The target is a DUF2442 domain-containing protein from Bacteroidota.

Target sequence: MEKAYNIDSVLITDEHLILVIDNQEYKFLLSDISEKLSRASDMERNDFRISPSGYGIHWRLLDEDISLNGLFSKSR

Starting binder sequence: SLKALSKLVDIFIEILGLKPKKIYEIAAVLLGNEKAKKSLKKRLKKVKLSKEEKEKLEKLKNDSVKELFENPEKYDMDEYISFLFIVDDVIEQ

The predicted pose of the binder on its target:
Amino acid sequence: MEKAYNIDSVLITDEHLILVIDNQEYKFLLSDISEKLSRASDMERNDFRISPSGYGIHWRLLDEDISLNGLFSKSR
Amino acid sequence: SLKALSKLVDIFIEILGLKPKKIYEIAAVLLGNEKAKKSLKKRLKKVKLSKEEKEKLEKLKNDSVKELFENPEKYDMDEYISFLFIVDDVIEQ
Repeated sequence: MEKAYNIDSVLITDEHLILVIDNQEYKFLLSDISEKLSRASDMERNDFRISPSGYGIHWRLLDEDISLNGLFSKSR
Repeated sequence: SLKALSKLVDIFIEILGLKPKKIYEIAAVLLGNEKAKKSLKKRLKKVKLSKEEKEKLEKLKNDSVKELFENPEKYDMDEYISFLFIVDDVIEQ
């Protein structure tokens, strides 16, 4: 399967989602991208999975889904 | 609107044995309805797919993802992301 995004790492803090894609770092404020993530506990925020081809991220405890295309269009 | 996505929805409904008027749950998920999303997921936990059905769904899902990714000016992937993850879950069970 062809990859949409080559996600090297995902890090999430109480304020930011930090992605490394093709060795470049991208930083997003949680309050800008998801109210659920912004209000979540550390445990809830850290229980995520990346889709097989890197098109999105799913948070299991929050049942929240974010597309990478959406992240890049919003944060600009 | 998307050819591949429309076919994916049709096949998904057909595999689940849903009548056309029951596509309401899928449409509500696309519109961001959390209650509909939970209801659809609960119904789908009981579904067992043949290997052939999984392969058919996976091919159509991959085609839909490719079209969404390659055409960001036409499509907002945020509108489809939850449905795509639901499809992925069904394929993997």

All structures and binding outcomes here are computational predictions, not assay results.

## Design 1: K37F and N62Y

The binder substitutions K37F and N62Y are worth a look, because together they greatly impair predicted binding. In the starting binder, K37 on helix 3 forms salt bridges with target D63 and D65 and a hydrogen bond to the former's backbone, while N62 on helix 4 rests against target M1. The variant has no reliable bound structure. Losing a positive charge beside two carboxylates is a plausible cause, though N62Y may contribute. The starting binder remains the running best.

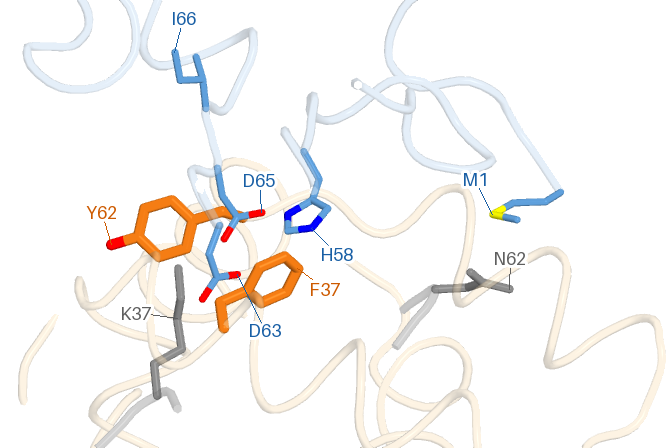
K37F and N62Y, overlaid on the earlier pose near target M1, D63 and D65, with old side chains gray, new ones orange and target residues blue. Here and below, any dashes link polar atoms that lie close in one sampled model; some don't hold up in repeat predictions, and the text doesn't count them.

## Design 2: D89Y

In summary, D89Y is a large predicted setback. Binder D89, on helix 5, pairs with target R49. Tyrosine removes the charge and adds bulk, and the binder can no longer be placed with confidence, which suggests that this salt bridge matters.

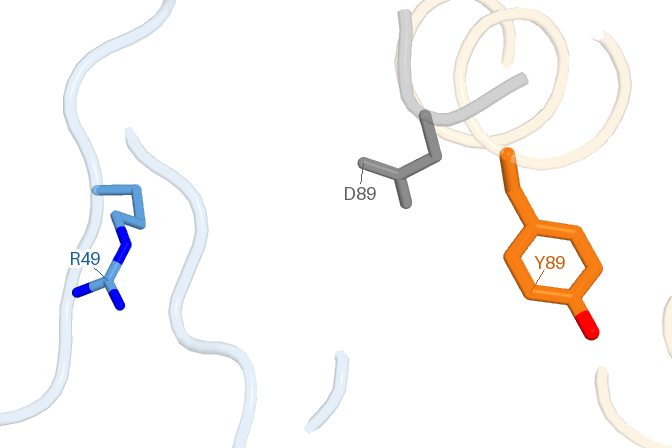
D89Y beside target R49.

## Design 3: M77F and F85Y

The computed effect of M77F with F85Y on binding is strongly unfavorable. Binder loop residue M77 touches target S67, while F85 on helix 5 lies across target R49, S51, Y55 through H58, and D65. That close fit may leave no room for a hydroxyl, but the variant's position is uncertain and either substitution could be responsible.

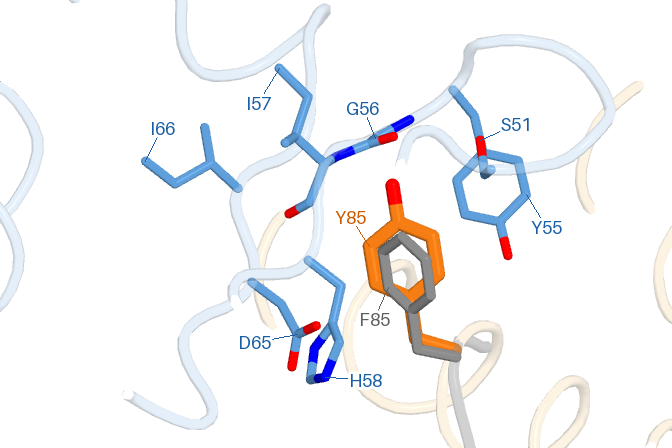
F85Y, overlaid on the earlier pose near target S51, Y55 and H58.

## Design 4: F69M

F69M deserves attention, because it improves predicted binding. On binder helix 4, methionine contacts target A4 and Y5 just as phenylalanine does, and its flexible chain may fit them more comfortably. Elsewhere, binder D78 gains a hydrogen bond to the backbone of target S67. This design becomes the running best.

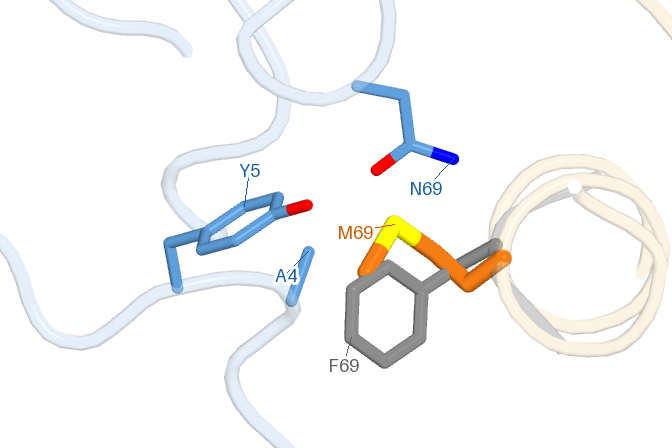
F69M beside target A4, Y5 and N69.

## Design 5: M77Y

M77Y amounts to a major setback for modelled binding. In the running best, M77 lies against target S67 and N69; with tyrosine, no dependable complex emerges. A rigid ring may suit this loop position poorly, a reading consistent with the earlier pair containing M77F.

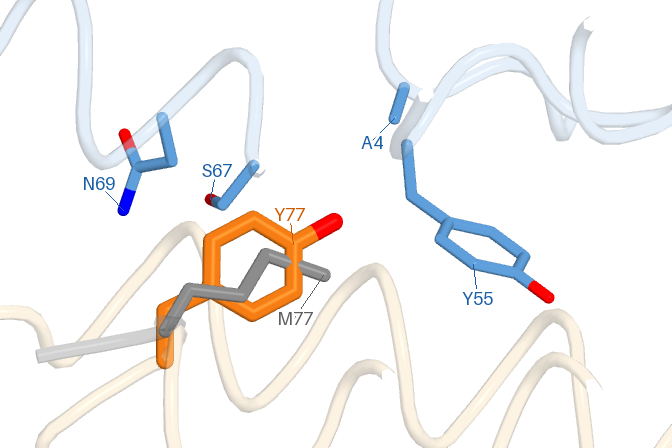
M77Y near target Y55, S67 and N69.

## Design 6: E34Q and L84F

For E34Q with L84F, the expected effect on binding is unfavorable. Binder E34, on helix 3, sits near the like charge of target D63 but also forms a salt bridge with target K36. Glutamine keeps no lasting contact. On helix 5, F84 retains leucine's packing and backbone hydrogen bond with target Y55. The cost could come from the lost ion pair or the larger side chain.

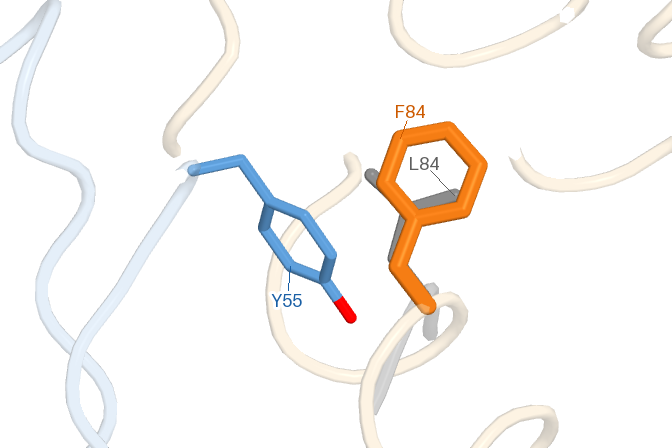
L84F beside target Y55.

## Design 7: K41P and I81L

K41P and I81L merit a look, because together they sharply weaken predicted binding. On binder helix 5, L81 keeps isoleucine's contacts with target Y55, D65 and S67 and adds target I66. On helix 3, proline removes the K41 salt bridge to target D63, and binder K37 also loses its salt bridges and hydrogen bond. Proline may distort the helix that presents both lysines.

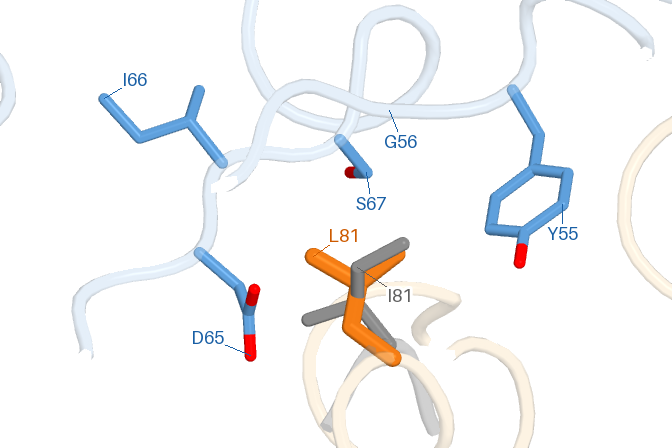
I81L among target Y55, D65, I66 and S67.

## Design 8: V65W

In brief, V65W is a severe predicted setback. Binder V65, on helix 4, sits against target Y55. Tryptophan is probably too large for that space, although the variant gives no trustworthy structure in which to check.

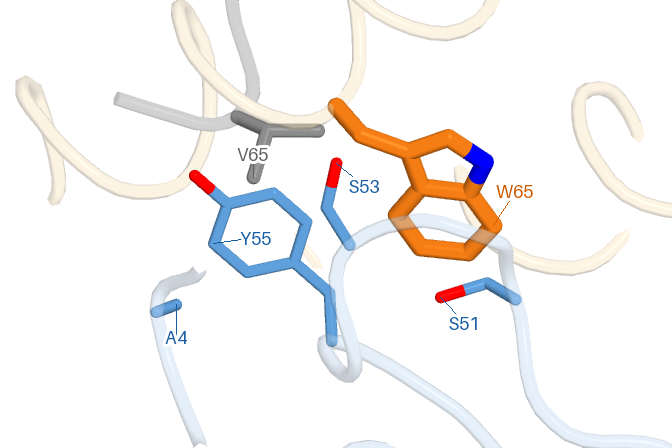
V65W near target A4, S53 and Y55.

## Design 9: E34W and D78F

The modelled effect of E34W with D78F on binding is unfavorable. Binder W34 gives up the salt bridge to target K36. On helix 5, F78 trades hydrogen bonds with target S67 for contact with target D65, an unlikely partner for a nonpolar ring. Binder K37 loses its hydrogen bond and M77 its packing. New hydrogen bonds from binder K61 and N62 to target S53 and E2 apparently do not compensate.

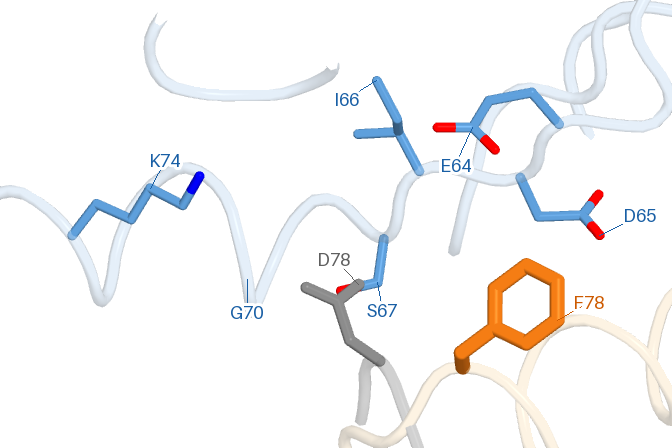
D78F near target D65, I66 and S67.

## Design 10: K41L and K66L

K41L with K66L is worth examining, because it greatly impairs computed binding. Binder K66, on helix 4, only grazes target E2, whereas K41 pairs with target D63. The variant finds no convincing bound position. Leucine suits helices, so the missing charge at binder position 41 is a likelier cause than distortion, though it is not tested alone.

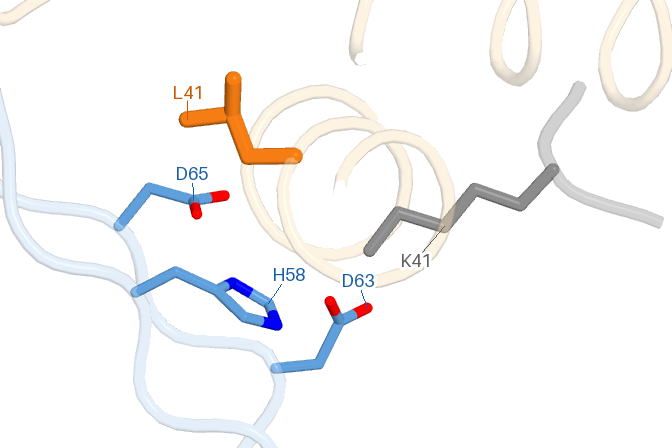
K41L, overlaid on the earlier pose near target H58, D63 and D65.

## Design 11: I81Q

The prediction for I81Q comes down to a large setback. Binder I81 presents a hydrocarbon surface to target Y55, D65 and S67, and with glutamine the complex becomes uncertain. Enclosing an amide there may cost it its water without supplying well-placed hydrogen bonds.

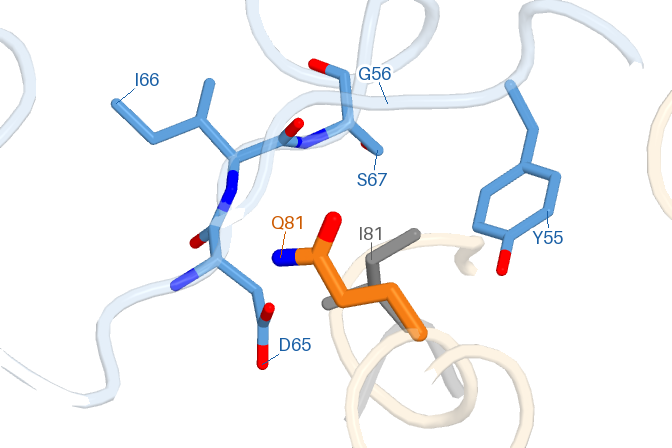
I81Q among target Y55, D65 and S67.

## Design 12: D78M and D89L

D78M and D89L together have a strongly unfavorable effect on predicted binding. The binder's aspartates hydrogen-bond to target S67 and pair with target R49, respectively, and nonpolar side chains are poor replacements for either. No reliable structure results. As with D89Y, the lost salt bridge may account for much of the damage.

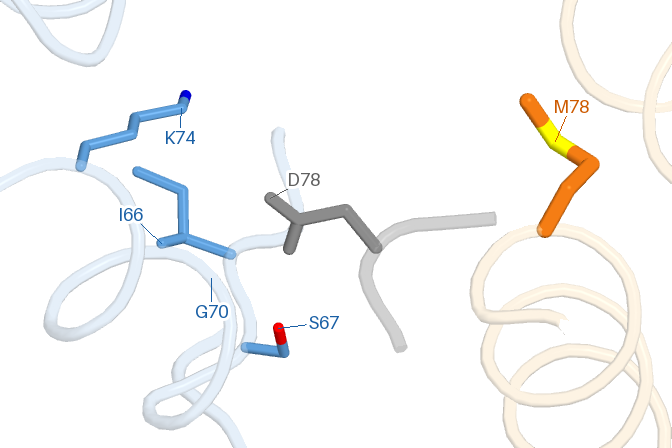
D78M, overlaid on the earlier pose near target I66, S67 and G70.

## Design 13: M77F and F85D

M77F with F85D deserves a look, because it severely impairs expected binding. Aspartate replaces the binder's broadly packed F85 ring with a small negative group near target D65, while F77 again puts a ring where methionine meets target S67 and N69. Both could hurt, and the variant's contacts are too uncertain to separate them.

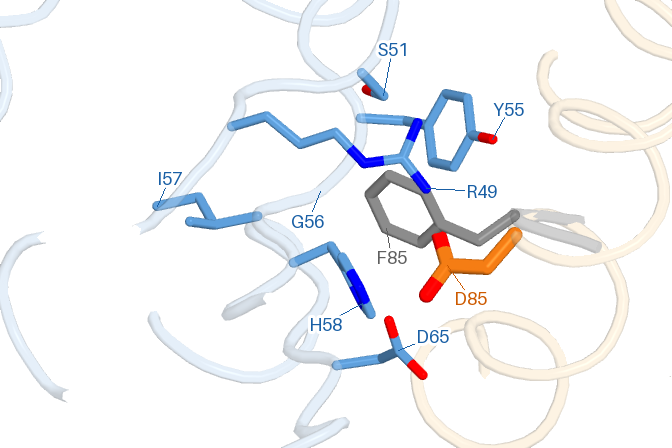
F85D, overlaid on the earlier pose near target R49, Y55, H58 and D65.

## Design 14: D76E and I81A

In summary, D76E with I81A is a predicted improvement. Binder loop residue D76 has no persistent contact, but E76 reaches target S73 and forms a backbone-to-backbone hydrogen bond with target G70. Binder A81 still touches target Y55 and S67 but leaves target D65.

Elsewhere, binder N62 engages target M1 and E2, while binder V65 and M77 lose packing contacts. A small nonpolar residue at 81 may let the binder settle differently, though either substitution could drive the gain. Both join F69M in the running best.

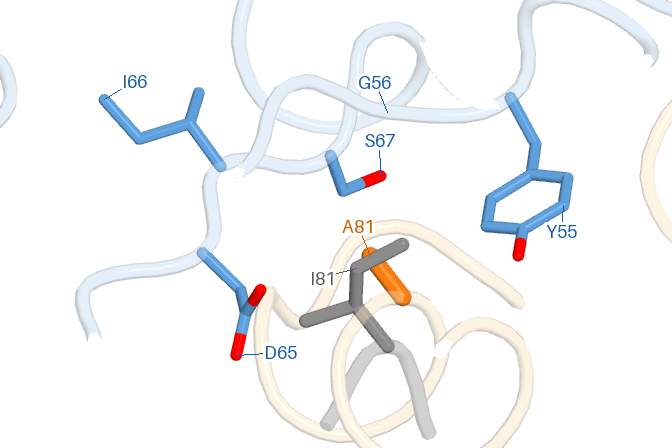
I81A among target Y55, D65 and S67.

## Design 15: D78N and Y80Q

The computed effect of D78N with Y80Q on binding is favorable. Binder N78 keeps aspartate's contacts with target D65 and I66 and its hydrogen bond to the backbone of target S67, so it may relieve repulsion from that D65 at little cost. Position 80, also on helix 5, makes no stable target contact before or after, and its contribution is unknown.

Binder K61 and V65 gain contacts with target S53, and binder L68 with target N69, while the hydrogen bond to target G70 disappears. Both substitutions enter the running best.

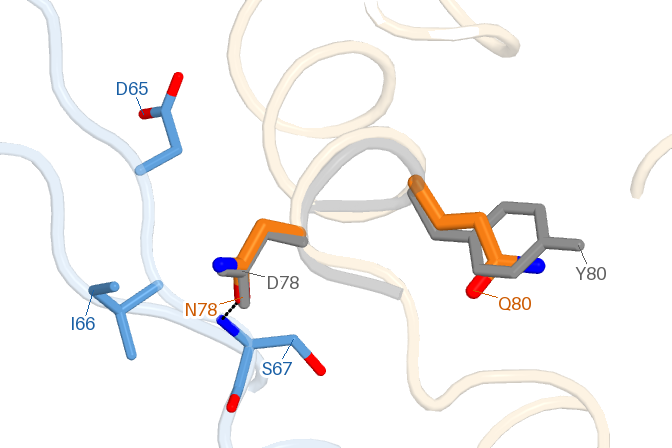
D78N and Y80Q with target D65, I66 and S67.

## Design 16: M69I and E76L

M69I with E76L merits attention, because it impairs predicted binding. The branched I69 shifts from target A4 and Y5 to target E2, K3 and A4, while L76 keeps target S73 and adds target N69. Binder V65 regains target Y55, but binder K61 and N62 lose their hydrogen bonds, and N62 leaves target M1. These losses along helix 4 may outweigh the new packing. Neither substitution is kept.

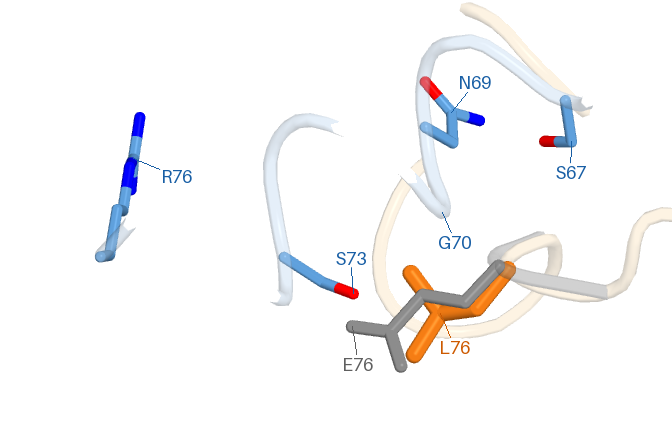
E76L near target N69, G70 and S73.

## The resulting binder

Design 15 is the best overall. It carries F69M, D76E, D78N, Y80Q and A81 in place of I81, has a confidently modelled interface, and is predicted to bind far better than the starting binder.

Final sequence: SLKALSKLVDIFIEILGLKPKKIYEIAAVLLGNEKAKKSLKKRLKKVKLSKEEKEKLEKLKNDSVKELMENPEKYEMNEQASFLFIVDDVIEQ

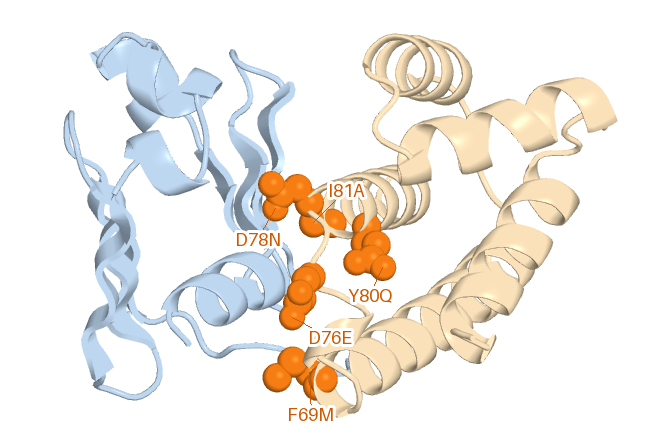
The final complex, with the target pale blue, the binder pale orange and side chains that differ from the start as orange spheres.

## What this target wants

The predictions favor a nonpolar center flanked by complementary charges. On binder helix 5, phenylalanine at 85 covers the surface around target Y55 through H58, supported by L84 and a small nonpolar residue at 81. Binder S82 and D88 hydrogen-bond to target D65 and Y55. Lysines at binder positions 37 and 41 meet the acidic patch of target D63 and D65, and aspartate at 89 meets target R49.

Around this center, the favored binder has flexible methionine at 69, compact valine at 65, glutamate at 76 and a neutral hydrogen-bonding side chain at 78, although the evidence for the last two comes from paired substitutions.

The predictions argue most directly against tryptophan at binder position 65, tyrosine at 77 or 89, and glutamine at 81. With less certainty, they also discourage replacing F85, making position 78 nonpolar, putting proline in helix 3, or removing either lysine that faces the acidic patch.